Reshaping a nanobody against a lipoamide acyltransferase

The target is the lipoamide acyltransferase component of the branched-chain alpha-keto acid dehydrogenase complex from Actinomycetes, or possibly one domain of it.

Target sequence: MTVSERVFLLPDLGEGLTEADILEWKVAVGDTVDVDQVIAEVETAKAAVEVPCPFAGTVLRLHGEVGQQIVVGEPLITVAPARRCARPARDAGRPPGSPALP

Starting nanobody, numbered sequentially along its chain: EVQLVESGGGLVQPGGSLTLSCAASGFTDPPPYMAWYRQAPGKKRELVAGITKDGRAKYMDSVKGRFTISRDNAKNSVYLQMNSLRAEDTAVYYCATLVPIPGSGPYVYYGLWGQGTLVTVSS

The two are predicted to dock like this:
Amino acid sequence: MTVSERVFLLPDLGEGLTEADILEWKVAVGDTVDVDQVIAEVETAKAAVEVPCPFAGTVLRLHGEVGQQIVVGEPLITVAPARRCARPARDAGRPPGSPALP
Amino acid sequence: EVQLVESGGGLVQPGGSLTLSCAASGFTDPPPYMAWYRQAPGKKRELVAGITKDGRAKYMDSVKGRFTISRDNAKNSVYLQMNSLRAEDTAVYYCATLVPIPGSGPYVYYGLWGQGTLVTVSS
């Protein structure tokens, strides 16, 4: 891909916590996300934590399912830039608001 | 210039084994995450296994117990040992990793893919 996908890793959750379980996804593949929009809720040993996304774009992949464990430093979400030239069929990518992947 | 080069694909009979290798060149430090994806004809690309810099591994359910991911941080390489191969494992296998984005802080990266290596499981 010439347009770089942006991958956001599970960040440091504080307090020495290195892992969490995915409680809920607040977005789906194909959704548009804004900077600081909450994309997931995860559960640590201490609390449920909402995770905001540090960039805007279209969700390409959610890295895990509800109930699965994720660790700090693993991918959480992959997002394409909102601006789009790159479409095979038209548009992630295609008509406005089109989902790119099933 | 950073690159990923996969090797080890080929034709194998059901029940056989293959080891895939991926060398990451042009990285100053070991990448924080390396993974293998696969894509069969007519299907979407799916995560097979991933491994963090400190060696924590995850697998898709259908390969647990059959595949093992490992990495060598000194060589910036990742491996996939595939045992008990089945026809459904036939796909192009892609190495993937993460490249730092200058000035964007930690936890945000560009994704990087290799060219892929074909694994065919057929009798």

All structures and mutation effects here are inferred from computational predictions, not measured.

What does Tyr33→Trp do in the nanobody's CDR1 loop, where tyrosine rests against the target's Pro75? The design scores about level with the starting sequence, which remains the current lead. Tryptophan keeps that contact and also reaches target Glu74, but the larger ring seems to offer no net advantage.

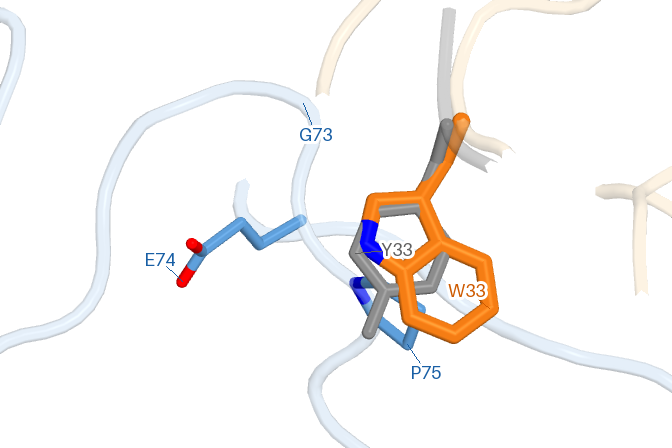
Tyr33→Trp beside target Glu74 and Pro75, with the old side chain in gray, the new one in orange and target residues in blue. Only one of the repeated predictions is pictured each time, with dashes for its possible hydrogen bonds; the description keeps to bonds found in a majority of the models.

How about Tyr107→His in CDR3? This tyrosine lies against target Phe8, Leu9, Pro11 and Asp12, hydrogen-bonds to the backbone of Asp12, and pairs its own backbone with that of Leu9. The mutation is predicted to diminish binding. Histidine keeps only the Phe8 and Pro11 contacts and the backbone pairing, probably because it has less reach. The pose also shifts: binder Val108 trades target Pro54 for Arg6, and binder Gly111 loses its backbone bond to target Glu5.

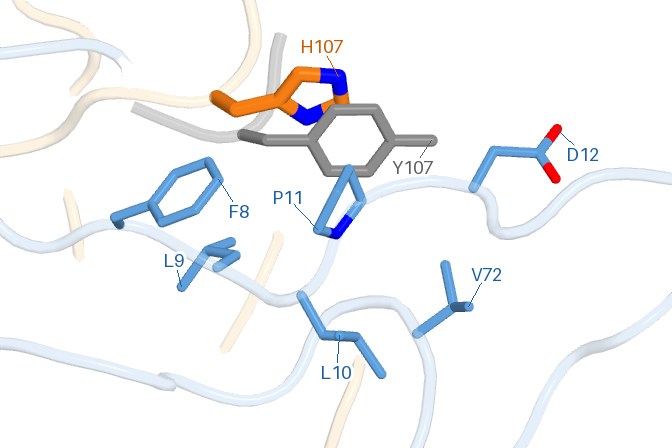
Tyr107→His with the target stretch from Phe8 to Asp12.

What happens with Pro32→Ile, at a CDR1 proline that sits on the target's Leu9? The modelled interaction gets weaker. Isoleucine only grazes target Leu9 and Gly73, which suggests that proline's compact ring, or the loop shape it imposes, matters more than hydrophobicity alone.

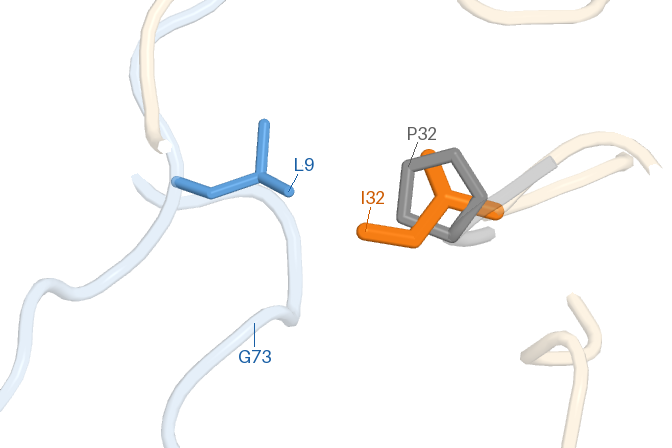
Pro32→Ile near target Leu9 and Gly73.

What comes of Gly111→Gln, where CDR3 meets the target only through a backbone hydrogen bond with Glu5? It brings a predicted gain and becomes the current lead. Glutamine preserves the bond and lays its side chain against target Val7, apparently covering strand surface that glycine leaves bare.

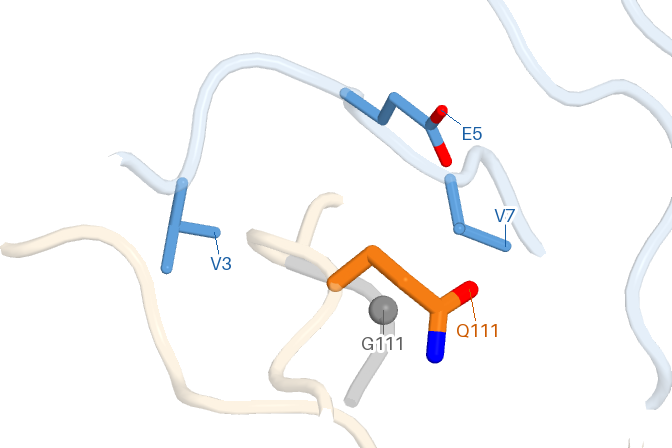
Gly111→Gln alongside target Val3, Glu5 and Val7.

With Gln111 in place, how does Arg56→Ile fare? In the current lead, this CDR2 arginine hydrogen-bonds to target Gln69 and leans on Val71. The design scores below the lead. Isoleucine still touches Val71, but its side chain cannot form the hydrogen bond.

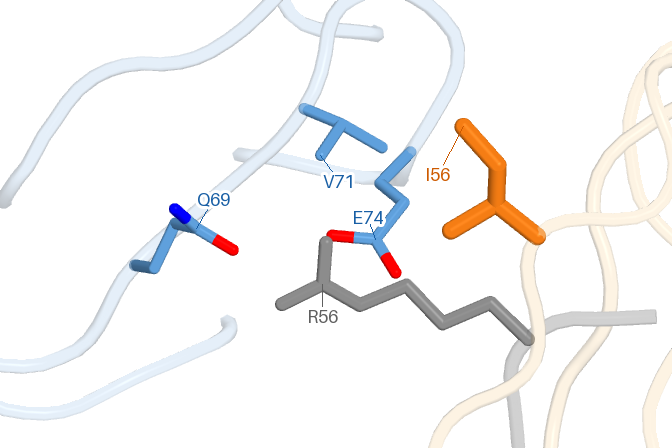
Arg56→Ile facing target Gln69, Val71 and Glu74.

And Arg56→Leu, replacing the same arginine at target Gln69 and Val71? Predicted binding is essentially unchanged, and the lead keeps arginine. Leucine also retains only the Val71 contact, so the missing hydrogen bond cannot by itself explain isoleucine's result. Branching close to the backbone may make isoleucine the poorer fit.

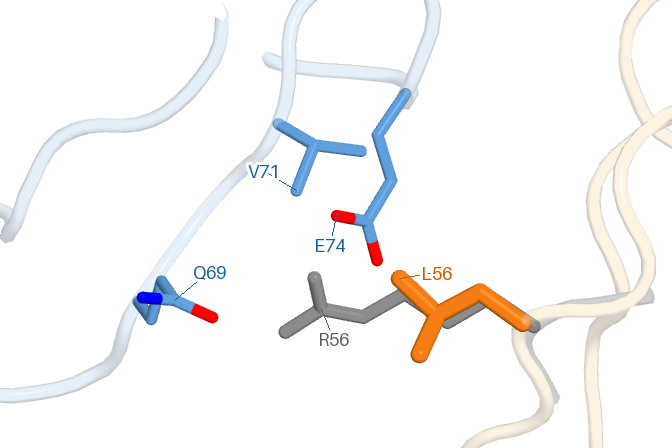
Arg56→Leu facing target Gln69, Val71 and Glu74.

What follows from Asp29→Ser + Arg56→Tyr + Gln111→Leu? Asp29 in CDR1 has no steady partner, Arg56 meets target Gln69 and Val71, and Gln111 meets target Glu5 and Val7. The combination is a predicted loss. Ser29 makes no lasting contact, Tyr56 lies against target Val71 and Glu74, and Leu111 keeps only Val7. The lost hydrogen bonds to Gln69 and Glu5 may contribute, but no single mutation can be blamed.

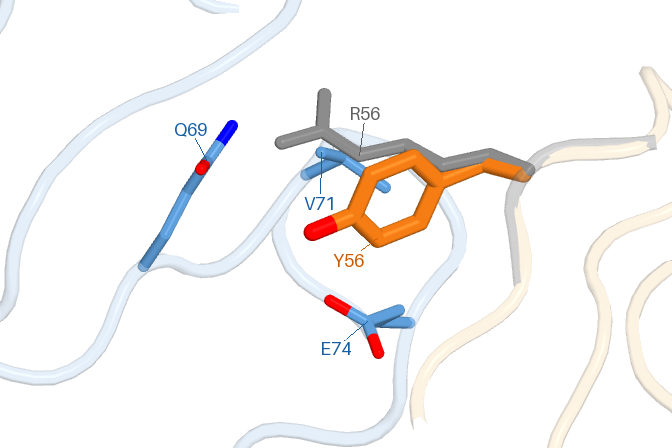
Arg56→Tyr near target Gln69, Val71 and Glu74, with the old binder laid onto the new pose.

What if CDR3 takes Tyr107→Asp + Tyr109→Asn + Gln111→Pro? The original residues line the target from Glu5 to Asp12, with Tyr109 touching Leu9 and pairing backbones with Val7. The modelled interaction weakens. Asp107 and Asn109 keep their backbone pairing, but neither rests on target Leu9, and the Asp12 contacts disappear. Pro111 touches target Glu5 without the hydrogen bond, plausibly because proline lacks an amide hydrogen, and leaves Val7. Binder Tyr110 also loses target Arg6, so the cost could be spread widely.

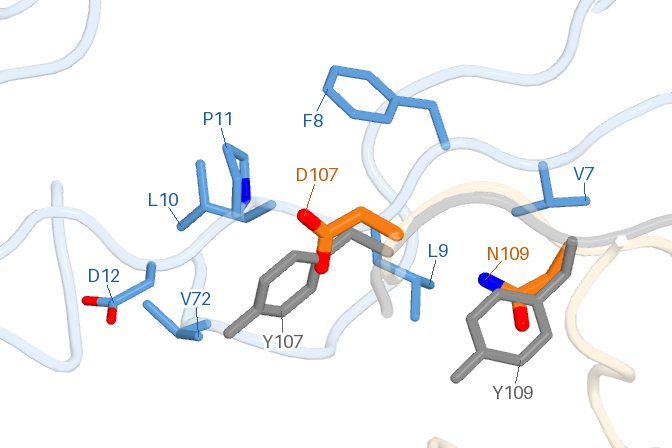
Tyr107→Asp and Tyr109→Asn along target Val7 to Asp12.

What does Tyr107→Glu do alone, replacing the ring that spans target Phe8, Leu9, Pro11 and Asp12? It scores below the current lead. The pose shifts, and glutamate holds only Phe8, Pro11 and the backbone bond to Leu9. A flexible, charged side chain seems a poor substitute for a broad ring on this largely nonpolar patch.

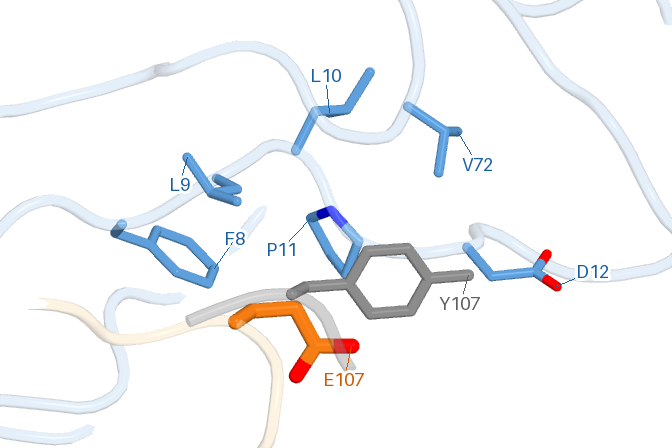
Tyr107→Glu with target Phe8 to Asp12 and Val72.

How does Pro30→Thr + Arg56→His + Lys58→Arg turn out? Pro30 in CDR1 has no stable contact, and Arg56 meets target Gln69 and Val71. Lys58 in CDR2 lies against target Glu74, forms a salt bridge with it and hydrogen-bonds to the backbone of Gln69. Together the mutations are predicted to boost binding, and all three enter the current lead.

Thr30 has no steady partner either, and His56 keeps only target Val71. Arg58 preserves both of lysine's polar links and now rests against target Gln68. Its broad guanidinium group may suit this polar site, though this design cannot separate the three effects.

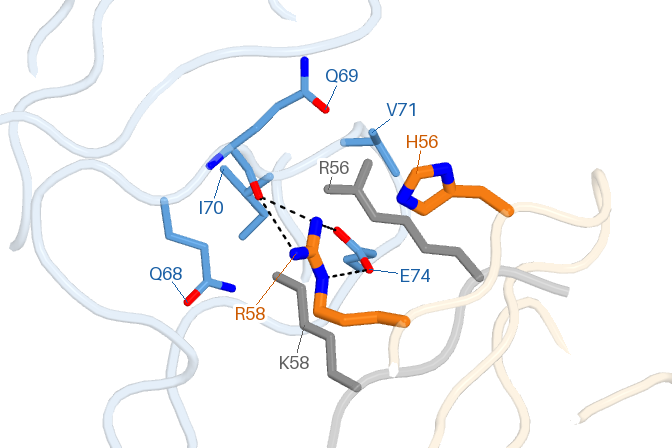
Lys58→Arg and Arg56→His among target Gln68, Gln69, Val71 and Glu74.

What about Tyr107→Arg, now that the tyrosine touches target Val72 as well as Phe8, Leu9, Pro11 and Asp12? The result is a large predicted loss. Arginine retains just Phe8, Pro11 and the backbone bond to Leu9, as histidine and glutamate do. Since both charges fare poorly, the site probably depends on tyrosine's shape and hydroxyl group.

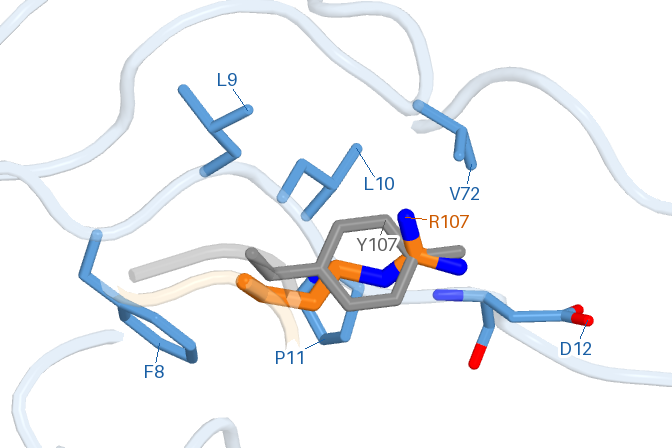
Tyr107→Arg with target Phe8 to Asp12 and Val72.

Where does Arg58→Gly + Tyr107→Arg + Tyr109→Ser take the design? Arg58 engages target Gln68, Gln69 and Glu74, while the two tyrosines line the strand around target Leu9. It scores far below the current lead. No reliable binding arrangement emerges, so new contacts cannot be assigned. Tyr107→Arg is costly alone, and the share of the other two is unknown.

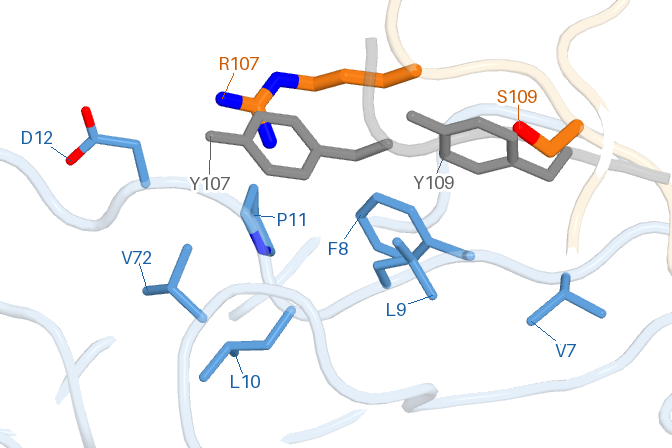
Tyr107→Arg and Tyr109→Ser by target Val7 to Asp12, with the variant laid onto the earlier design's pose.

What does Arg58→Trp do to the links with target Gln68, Gln69 and Glu74? The modelled interaction gets much weaker. Tryptophan merely brushes Gln68 and Glu74, with neither the salt bridge nor the bond to the Gln69 backbone. Binder His56 picks up a hydrogen bond to Glu74, but that apparently cannot replace a long, positively charged donor.

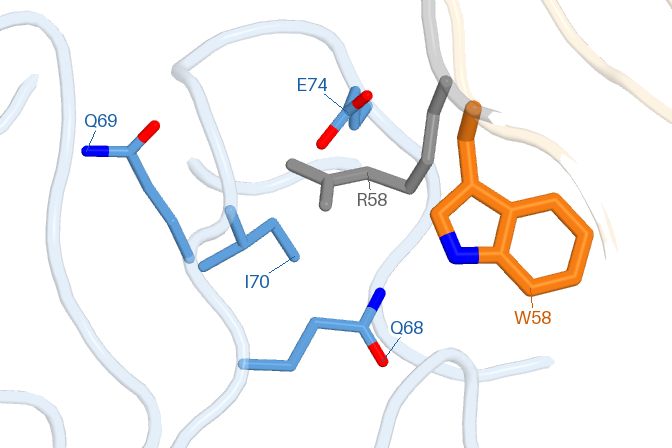
Arg58→Trp beside target Gln68, Gln69 and Glu74.

How does Tyr110→Asp play out, at a CDR3 ring lying on target Val3, Ser4 and Arg6? Predicted binding holds steady, and the lead keeps tyrosine. Aspartate exchanges those contacts for a salt bridge with Arg6, seemingly an even trade.

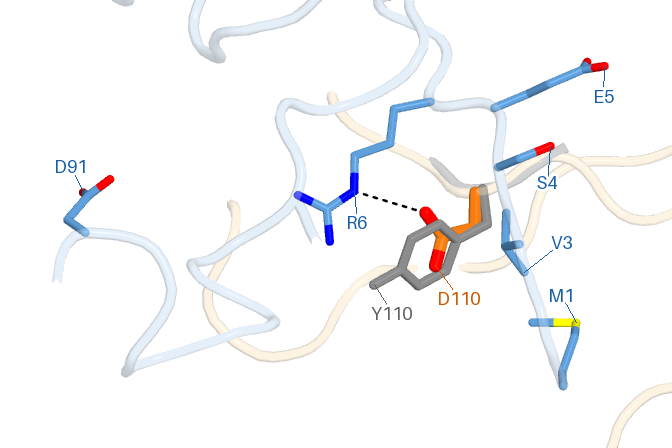
Tyr110→Asp near target Val3, Ser4 and Arg6.

What is the effect of Val108→Glu, where CDR3 touches target Pro54 and Phe55? The design scores above the current lead and takes its place. Glutamate keeps both contacts, presumably through the nonpolar part of its side chain, and binder Ile101 now reaches Phe55 too. The loop may settle more snugly, but no new salt bridge appears, and the contacts do not show whether the charge helps.

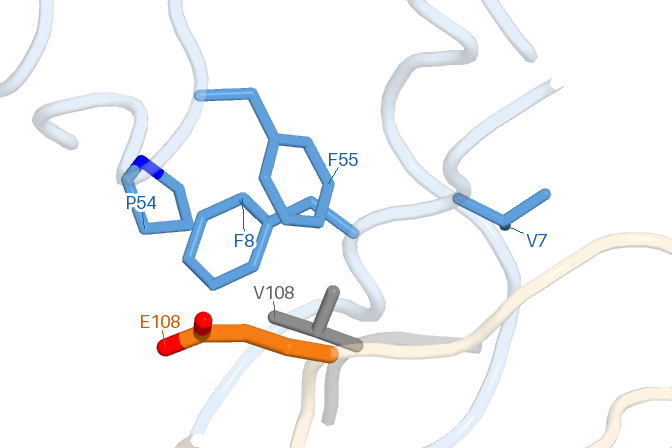
Val108→Glu next to target Pro54 and Phe55.

What if Arg58→Lys restores the original residue at target Gln68, Gln69 and Glu74? The two designs score about the same, and arginine stays. Lysine gives up Gln68 but keeps the salt bridge and the bond to the Gln69 backbone, while binder His56 gains a hydrogen bond to Glu74. Either positive residue seems to serve, which cautions against crediting arginine alone for the earlier three-mutation gain.

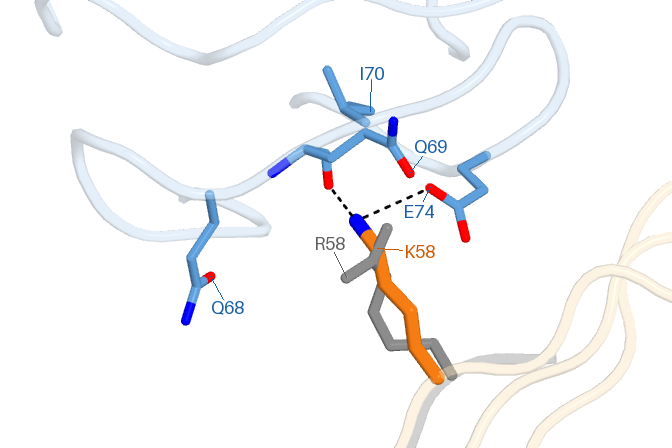
Arg58→Lys beside target Gln68, Gln69 and Glu74.

What happens with Tyr33→Asn + Tyr107→Ile + Glu108→Arg? In the current lead, Tyr33 touches target Glu74 and Pro75, Tyr107 covers the patch around target Leu9 and Pro11, and Glu108 meets target Pro54 and Phe55. The set is predicted to diminish binding sharply. The nanobody's placement becomes too uncertain to read contacts from. Losing Tyr107 is a plausible contributor, given its other replacements, but none of these mutations is tested alone.

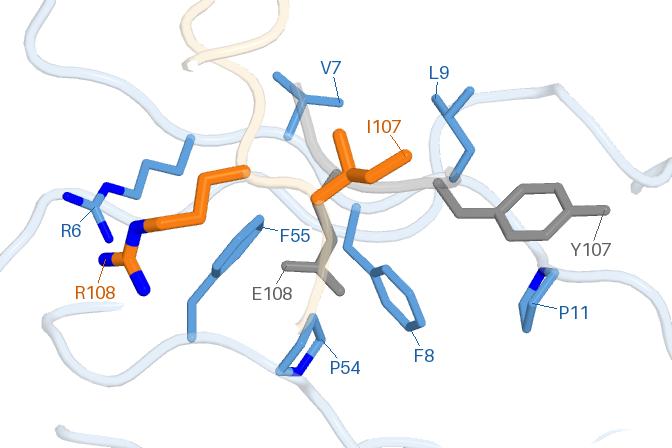
Tyr107→Ile and Glu108→Arg near target Phe8, Pro11, Pro54 and Phe55, with the variant laid onto the earlier design's pose.

The best design overall carries Pro30→Thr + Arg56→His + Lys58→Arg + Val108→Glu + Gly111→Gln. It scores far above the starting nanobody, and its interface is predicted with confidence.

Final sequence: EVQLVESGGGLVQPGGSLTLSCAASGFTDTPPYMAWYRQAPGKKRELVAGITKDGHARYMDSVKGRFTISRDNAKNSVYLQMNSLRAEDTAVYYCATLVPIPGSGPYEYYQLWGQGTLVTVSS

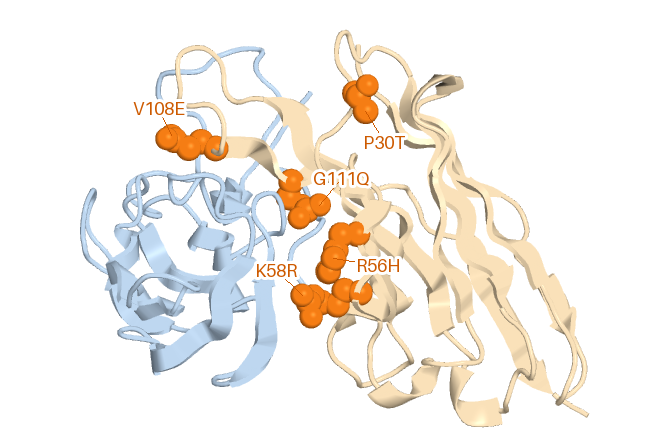
The final complex, with the target in pale blue, the binder in pale orange and side chains that differ from the start as orange spheres.

The predictions favor a binder whose CDR3 runs along the target's strand, with positions 107, 109 and 111 pairing backbones with target Leu9, Val7 and Glu5. Tyrosine is preferred at 107, where it covers a broad patch and bonds to the backbone of target Asp12. Glutamine at 111 adds contact with target Val7, while binder Pro32, Leu98 and Tyr109 gather around target Leu9. Glutamate is favored over valine at 108, beside target Pro54 and Phe55.

In CDR2, the predictions call for arginine or lysine at 58 to link target Glu74 and the Gln69 backbone. There is more freedom elsewhere in the binder: 56 accepts arginine, leucine or, in the final combination, histidine, while 33 takes tyrosine or tryptophan and 110 takes tyrosine or aspartate. The changes they argue against are isoleucine at 32 or 56, a bulky neutral ring at 58, and every replacement tried for Tyr107.